Target, the putative Blumeria effector CSEP0027: MKLFTVASTIAAFSLLNQVDANAEYRCPGNTFTAHYIHTVAAYAWRIELYTHGEYPHVAQLAPQSSEHGPARQFPLLLASQIWQGGSYHHVVISNQARTVLEVYEWRNNTWEFCRGTNI

Starting nanobody: EVQLVESGGGLVQPGRSLTLSCAASGFGSRFDTDGWYRQAPGKQRELVAAIGGGITYYADSVKGRFTISRDNAKNSIYLQMNSLRPEDTALYYCARRVTKPGSRSLKYWGQGTQVTVSS

Predicted complex (target, then binder):
């Protein structure tokens, strides 16, 4: 039982105290709190598909995460509100369990990955 | 910039099956969604089924009877339609929805293929 005990202790000290306070997604041009990202992802899984300007819609996680199941995509706003229509430059893609959340910024005619820190 | 070509429509009797095919010029990014829409005479175009990554969506009116699938090697999207009813009579369109900033997503449409279900 040595491996899982050590991993549990390290995870408890390292992740619990820092992830909740300092977790964020850093895009090339903007930064979002992890709390906001999780809020939008939860909303995108609670409402019916295609009810808000064709959102939420079916989506695909990045190839390295594809085994985490089906995903949904929903827009993000810099003002940290739930998108209800209109312009946006960021999206979140997440699986139902929200064990994987991917954030992207539209730059240079492509969706660029935003790096999670303390997540 | 994306071309979509549908095939497989025709006249069939109620209870029979048809398979629709959609050949696409190049496959879109994983942020995009492919789907089948239909438009019956005098009605608005409606989403029938969508596929993105490992997830599918079906309108309630076709759930359990229709199956959407993709073949990435052939760059093709299929709609298997079983237990057809007169109410399924419509012009069926393949579409690719490209995720971009703005209030509307950009969609590319095929020309459509007619499905007629009649005694």
């Amino acid at each position: 039982m040595k491996l899982f005990t050590v991993a549990s202790t390290i995870a408890a000290f390292s992740l619990l105290n820092q992830v909740d306070a300092n977790a964020e997604y850093r895009c090339p041009g903007n930064t979002f709190t992890a709390h906001y990202i999780h809020t939008v992802a939860a909303y995108a899984w609670r409402i019916e598909l295609y009810t808000h300007g064709e959102y939420p819609h079916v989506a695909q996680l990045a190839p390295q995460s594809s085994e985490h199941g089906p995903a949904r995509q929903f827009p993000l706003l810099l003002a940290s509100q739930i998108w209800q229509g209109g312009s946006y430059h960021h999206v979140v893609i997440s699986n139902q369990a929200r064990t994987v959340l991917e954030v992207y910024e539209w730059r240079n005619n492509t969706w660029e990955f935003c790096r999670g820190t303390n997540i | 910039e994306v071309q979509l070509v549908e095939s497989g429509g025709g006249l069939v009797q109620p209870g029979r099956s048809l398979t629709l095919s959609c050949a696409a010029s190049g496959f879109g990014s994983r942020f995009d969604t492919d789907g089948w829409y239909r438009q019956a005479p005098g009605k608005q175009r409606e989403l029938v089924a969508a596929i993105g990554g490992g997830i599918t969506y079906y309108a309630d009116s076709v759930k359990g009877r229709f199956t959407i699938s993709r073949d990435n090697a052939k760059n093709s999207i299929y709609l298997q339609m079983n237990s057809l009813r007169p109410e399924d009579t419509a012009l069926y369109y393949c579409a690719r929805r490209v995720t971009k900033p703005g209030s509307r997503s950009l969609k590319y449409w095929g020309q459509g293929t007619q499905v007629t279900v009649s005694s």

The site consists largely of loops, with some strand residues alongside. In the starting model, the binder's CDR2 lies against target Leu49, Tyr50 and Val58, CDR1 reaches target Gln60, Glu102 and Tyr104, and CDR3 runs from target Glu54 and His57 to Trp106 and Trp111. All structures and binding effects described here are computed, and none has been measured.

## Variant 1: A50G

A50G, in CDR2, is predicted to be damaging. Binder Ala50 rests against target Tyr50, and with glycine there the nanobody cannot be placed reliably. The methyl group probably supplies useful packing against the ring, so the starting sequence remains the working design.

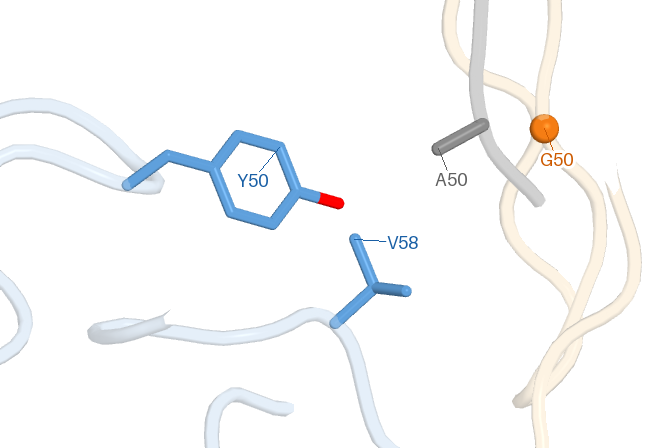
A50G with target Tyr50 and Val58, showing the old side chain in gray, the new in orange and target residues in blue. Only one of the repeated predictions is pictured each time, with dashes for its possible hydrogen bonds; the text goes by what most predictions agree on, which may be fewer bonds.

## Variant 2: R30E

With R30E in CDR1, the modelled interaction gets weaker. Binder Arg30 forms a salt bridge with target Glu102, hydrogen-bonds to Tyr104 and the Gln60 backbone, and lies along Gln60 to Ala62. Glutamate gives no trustworthy pose, plausibly because it cannot donate those bonds and brings a like charge toward Glu102.

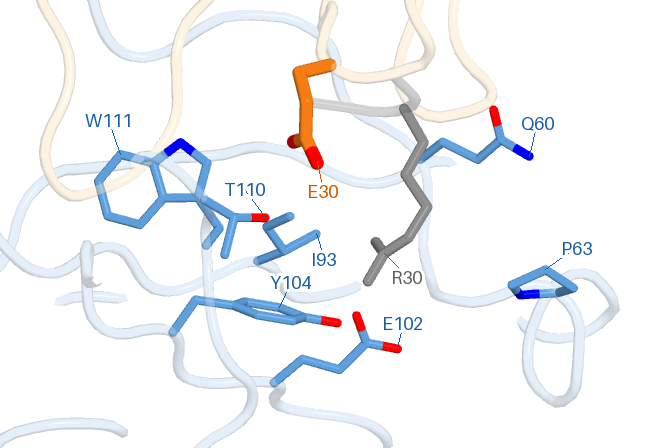
R30E overlaid on the working design's pose, with target Gln60, Glu102 and Tyr104.

## Variant 3: P101L

The CDR3 substitution P101L is expected to reduce affinity. Binder Pro101 nestles against target His89, Trp106 and Trp111, whereas the leucine variant has no well-defined position. Hydrophobicity alone seems insufficient among these rings.

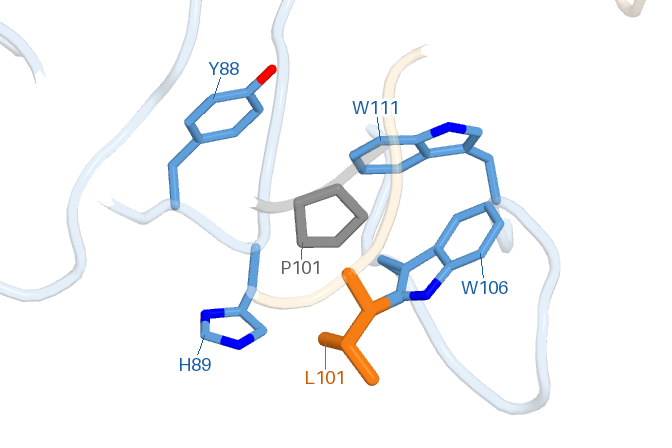
P101L beside target Tyr88, His89, Trp106 and Trp111.

## Variant 4: S105P

S105P, in CDR3, is predicted to be advantageous and joins the working design. Binder Ser105 has no persistent contact, while proline leans on target Glu54. That packing, perhaps with a stiffer loop, appears to outweigh a lost hydrogen bond between binder Arg97 and target His57.

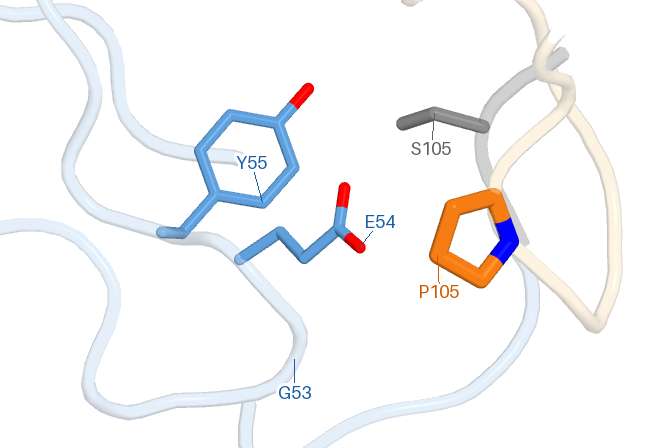
S105P beside target Gly53, Glu54 and Tyr55.

## Variant 5: F31R

For F31R in CDR1, the predicted effect is strongly negative. Binder Phe31 sits against target Ile93, Tyr104 and Trp111, with its backbone hydrogen-bonded to Gln73. Arginine leaves the docking uncertain, and a charge is probably costly in so hydrophobic a patch.

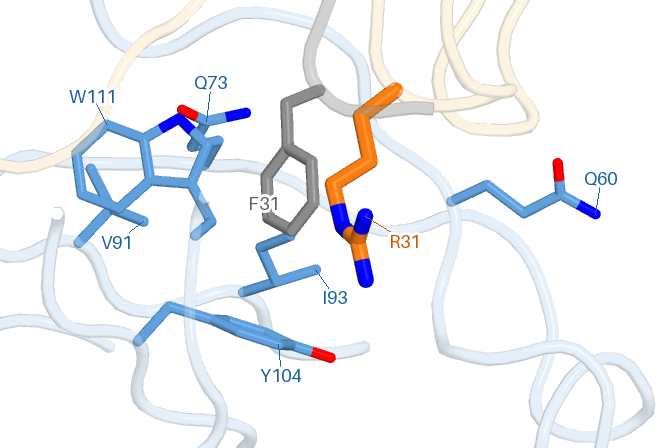
F31R overlaid on the working design's pose, with target Gln73, Ile93, Tyr104 and Trp111.

## Variant 6: F31Y

F31Y is predicted to destabilize the complex severely. Tyrosine keeps the ring that meets target Ile93, Tyr104 and Trp111, yet no dependable arrangement emerges. Together with the arginine result, this suggests little tolerance for added length or polarity.

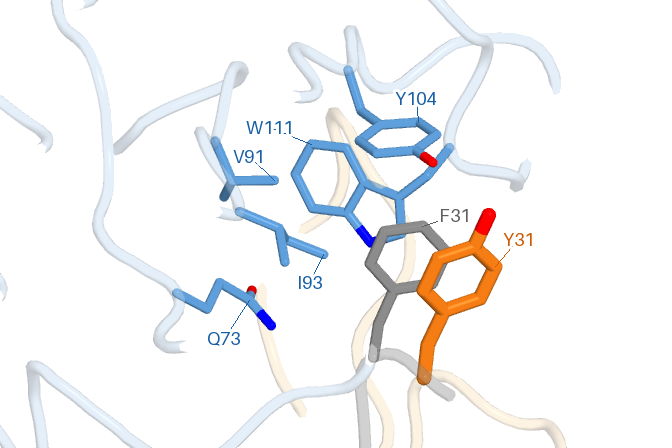
F31Y superposed on the working design's pose, with target Val91, Ile93, Tyr104 and Trp111.

## Variant 7: P101S

The modelled interaction gets much weaker with P101S. Proline's seat against target His89, Trp106 and Trp111 gives way to an unresolved pose. Small, polar serine likely sacrifices both packing surface and backbone restraint.

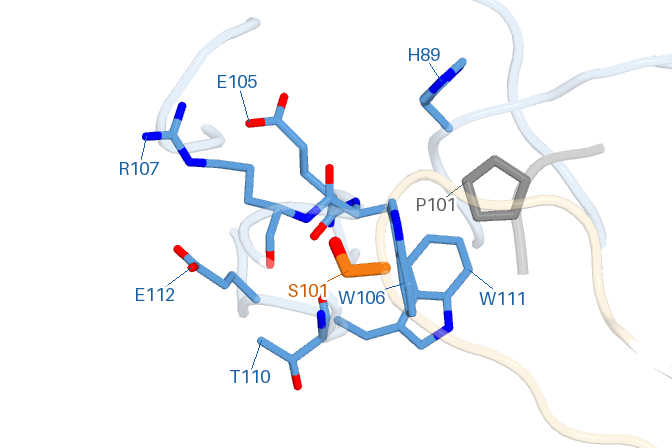
P101S overlaid on the working design's pose, with target His89, Trp106 and Trp111.

## Variant 8: R30Y

R30Y has a negative predicted effect. Binder Arg30 bonds to target Glu102, Tyr104 and the Gln60 backbone, while tyrosine's contacts cannot be assigned with confidence. A neutral, rigid ring is presumably a poor stand-in for a flexible, charged donor.

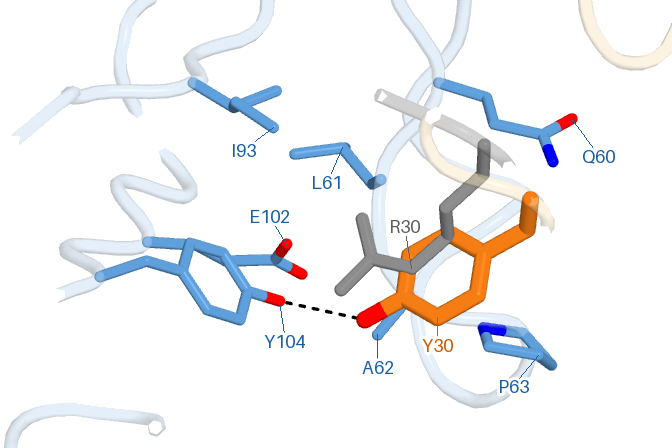
R30Y near target Gln60, Ala62, Glu102 and Tyr104.

## Variant 9: P101D

P101D is predicted to destabilize the complex. The model finds no convincing replacement for proline's packing against target His89, Trp106 and Trp111. Aspartate frees the backbone, and its carboxylate may be costly to strip of water beside the tryptophans.

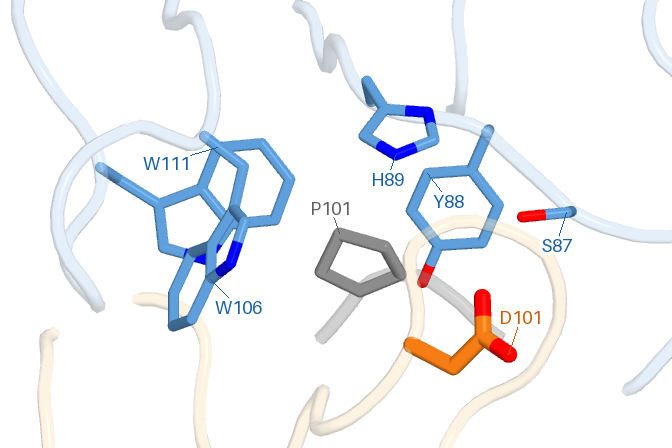
P101D superposed on the working design's pose, with target Tyr88, His89, Trp106 and Trp111.

## Variant 10: T33F

T33F, in CDR1, is expected to reduce affinity sharply. Binder Thr33 hydrogen-bonds to target His57, and the phenylalanine variant cannot be docked with any certainty. Loss of the hydroxyl, crowding by the ring, or both could be responsible.

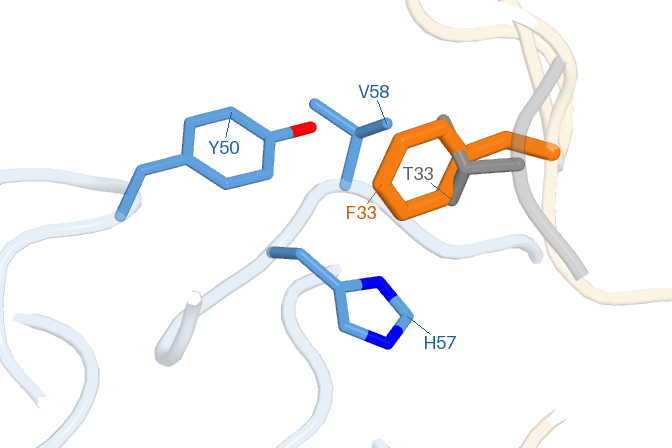
T33F overlaid on the working design's pose, with target Tyr50, His57 and Val58.

## Variant 11: P101Q

P101Q is predicted to be damaging. Glutamine keeps proline's packing against target His89 and Trp106 and adds a hydrogen bond to His89, but it loses Trp111. Binder Pro105 also leaves target Glu54. The new bond apparently does not repay the lost packing, and Pro101 stays.

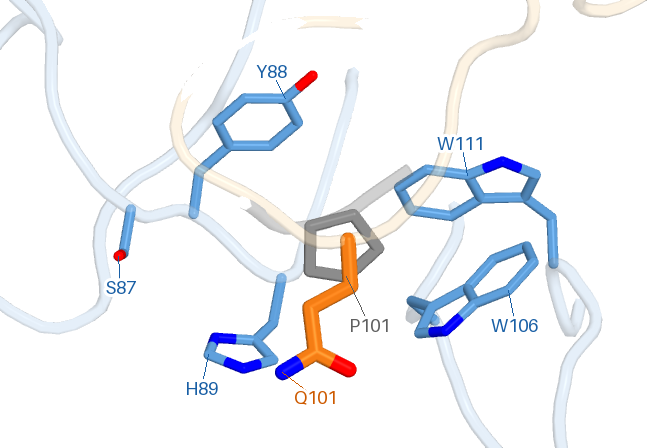
P101Q beside target His89, Trp106 and Trp111.

## Variant 12: G54V

With G54V in CDR2, the modelled interaction gets stronger, and the working design now carries it alongside S105P. Binder Gly54 has no lasting contact, and valine only grazes target Gln60. Meanwhile binder Thr99 loses its hydrogen bond to target His57, and binder Pro105 its contact with target Glu54. These contacts do not explain the gain.

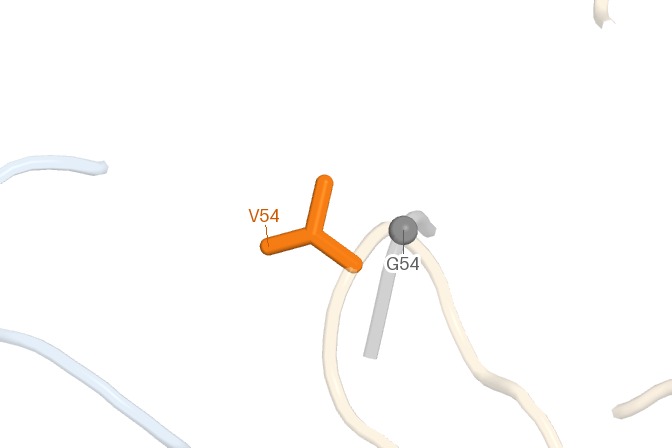
G54V, with no target residue near enough to be drawn.

## Variant 13: S103W

The predicted effect of S103W, in CDR3, is negative. Binder Ser103 just brushes target Gly86 and Ser87, and tryptophan finds no consistent partner. The large ring may simply be left exposed, though so small a contact change explains little.

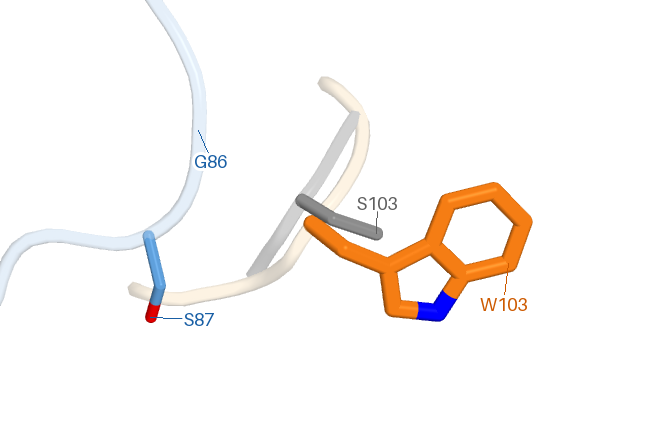
S103W near target Gly86 and Ser87.

## Variant 14: R30F

R30F is predicted to be highly damaging. Phenylalanine cannot reproduce arginine's bonds to target Glu102, Tyr104 and the Gln60 backbone, and the binding mode becomes unclear. Taken with glutamate and tyrosine, it suggests that this position favors a long, positively charged hydrogen-bond donor.

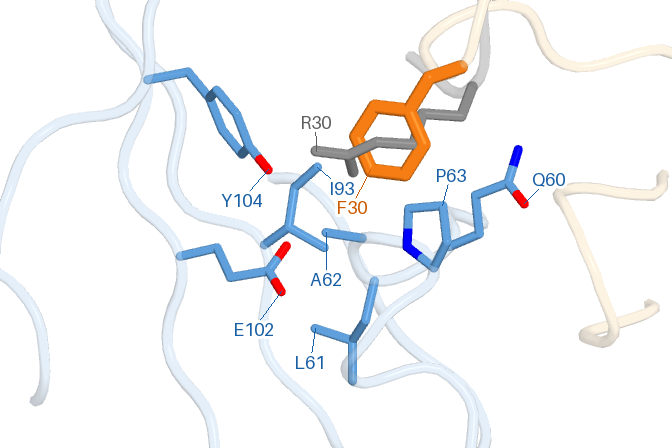
R30F near target Gln60, Ala62, Glu102 and Tyr104.

## Variant 15: D32Y

D32Y, in CDR1, is expected to enhance affinity greatly and enters the working design. Binder Asp32 makes no stable contact, and tyrosine merely skims target Gln60, but the nanobody changes position. Binder Arg30 leaves target Gln60, Ala62 and Glu102 to hydrogen-bond with Thr110, while binder Phe31 gains packing against target Trp106 and Thr110. The benefit probably comes from this reseating more than from tyrosine's own contact, and the Glu102 salt bridge appears dispensable in the new pose.

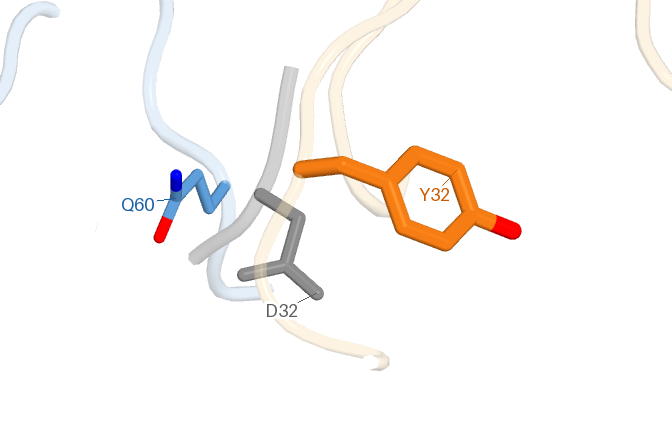
D32Y beside target Gln60.

## Variant 16: G52A

G52A, in CDR2, is predicted to destabilize the complex markedly. Binder Gly52 lies in glancing contact with target Val58, Ala59 and Gln60, and alanine yields no credible placement. There may be no room for a methyl group, or the turn may need glycine's backbone freedom.

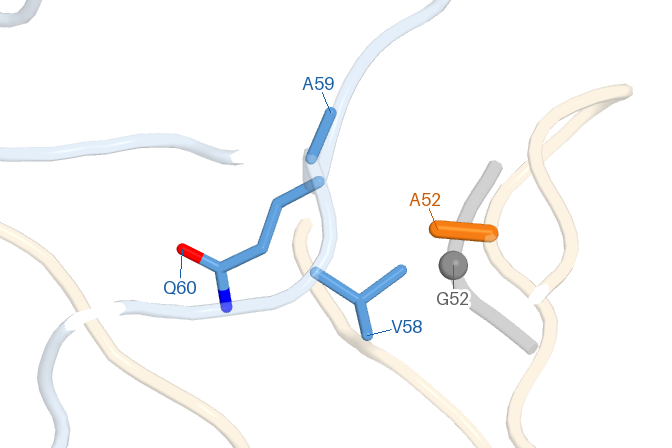
G52A beside target Val58, Ala59 and Gln60.

## The resulting design and what the target favors

The best design combines D32Y, G54V and S105P. Its interface is modelled with confidence, and it is predicted to bind far more strongly than the starting nanobody.

Final sequence: EVQLVESGGGLVQPGRSLTLSCAASGFGSRFYTDGWYRQAPGKQRELVAAIGGVITYYADSVKGRFTISRDNAKNSIYLQMNSLRPEDTALYYCARRVTKPGSRPLKYWGQGTQVTVSS

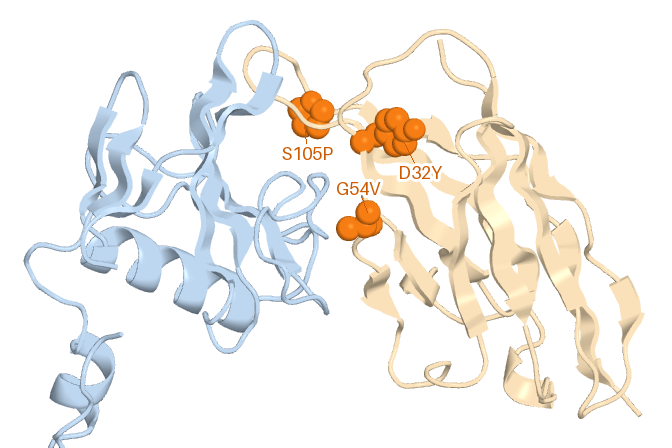
The whole final complex, with the target in pale blue, the binder in pale orange and the side chains from D32Y, G54V and S105P as orange spheres.

The predictions favor a binder that sets nonpolar rings against target Trp106 and Trp111, as binder Phe31 and Pro101 do. Beside them they favor arginine at binder position 30, which ends up bonded to target Thr110, and a small hydroxyl-bearing residue at 33, where threonine now bonds to target Tyr50. Alternatives at these positions were all tested before the pose shifted, so the preferences carry over only by inference.

Elsewhere in the final model, binder Val54, Ile55 and Tyr57 provide hydrophobic cover for target Ala62, Val58, Pro70 and Leu49. Target Gln60 hydrogen-bonds with binder Thr99 and with the backbones of binder Phe31 and Gly53. Target Glu54 forms a salt bridge with binder Arg97 and rests against binder Pro105.

Around these contacts, the predictions favor tyrosine at binder position 32, valine at 54 and proline at 105, all places that begin without a steady contact, while keeping Ala50 and Gly52. They argue against acidic or aromatic residues at 30, longer polar side chains at 31, bulky rings at 33 or 103, and every tested replacement of Pro101.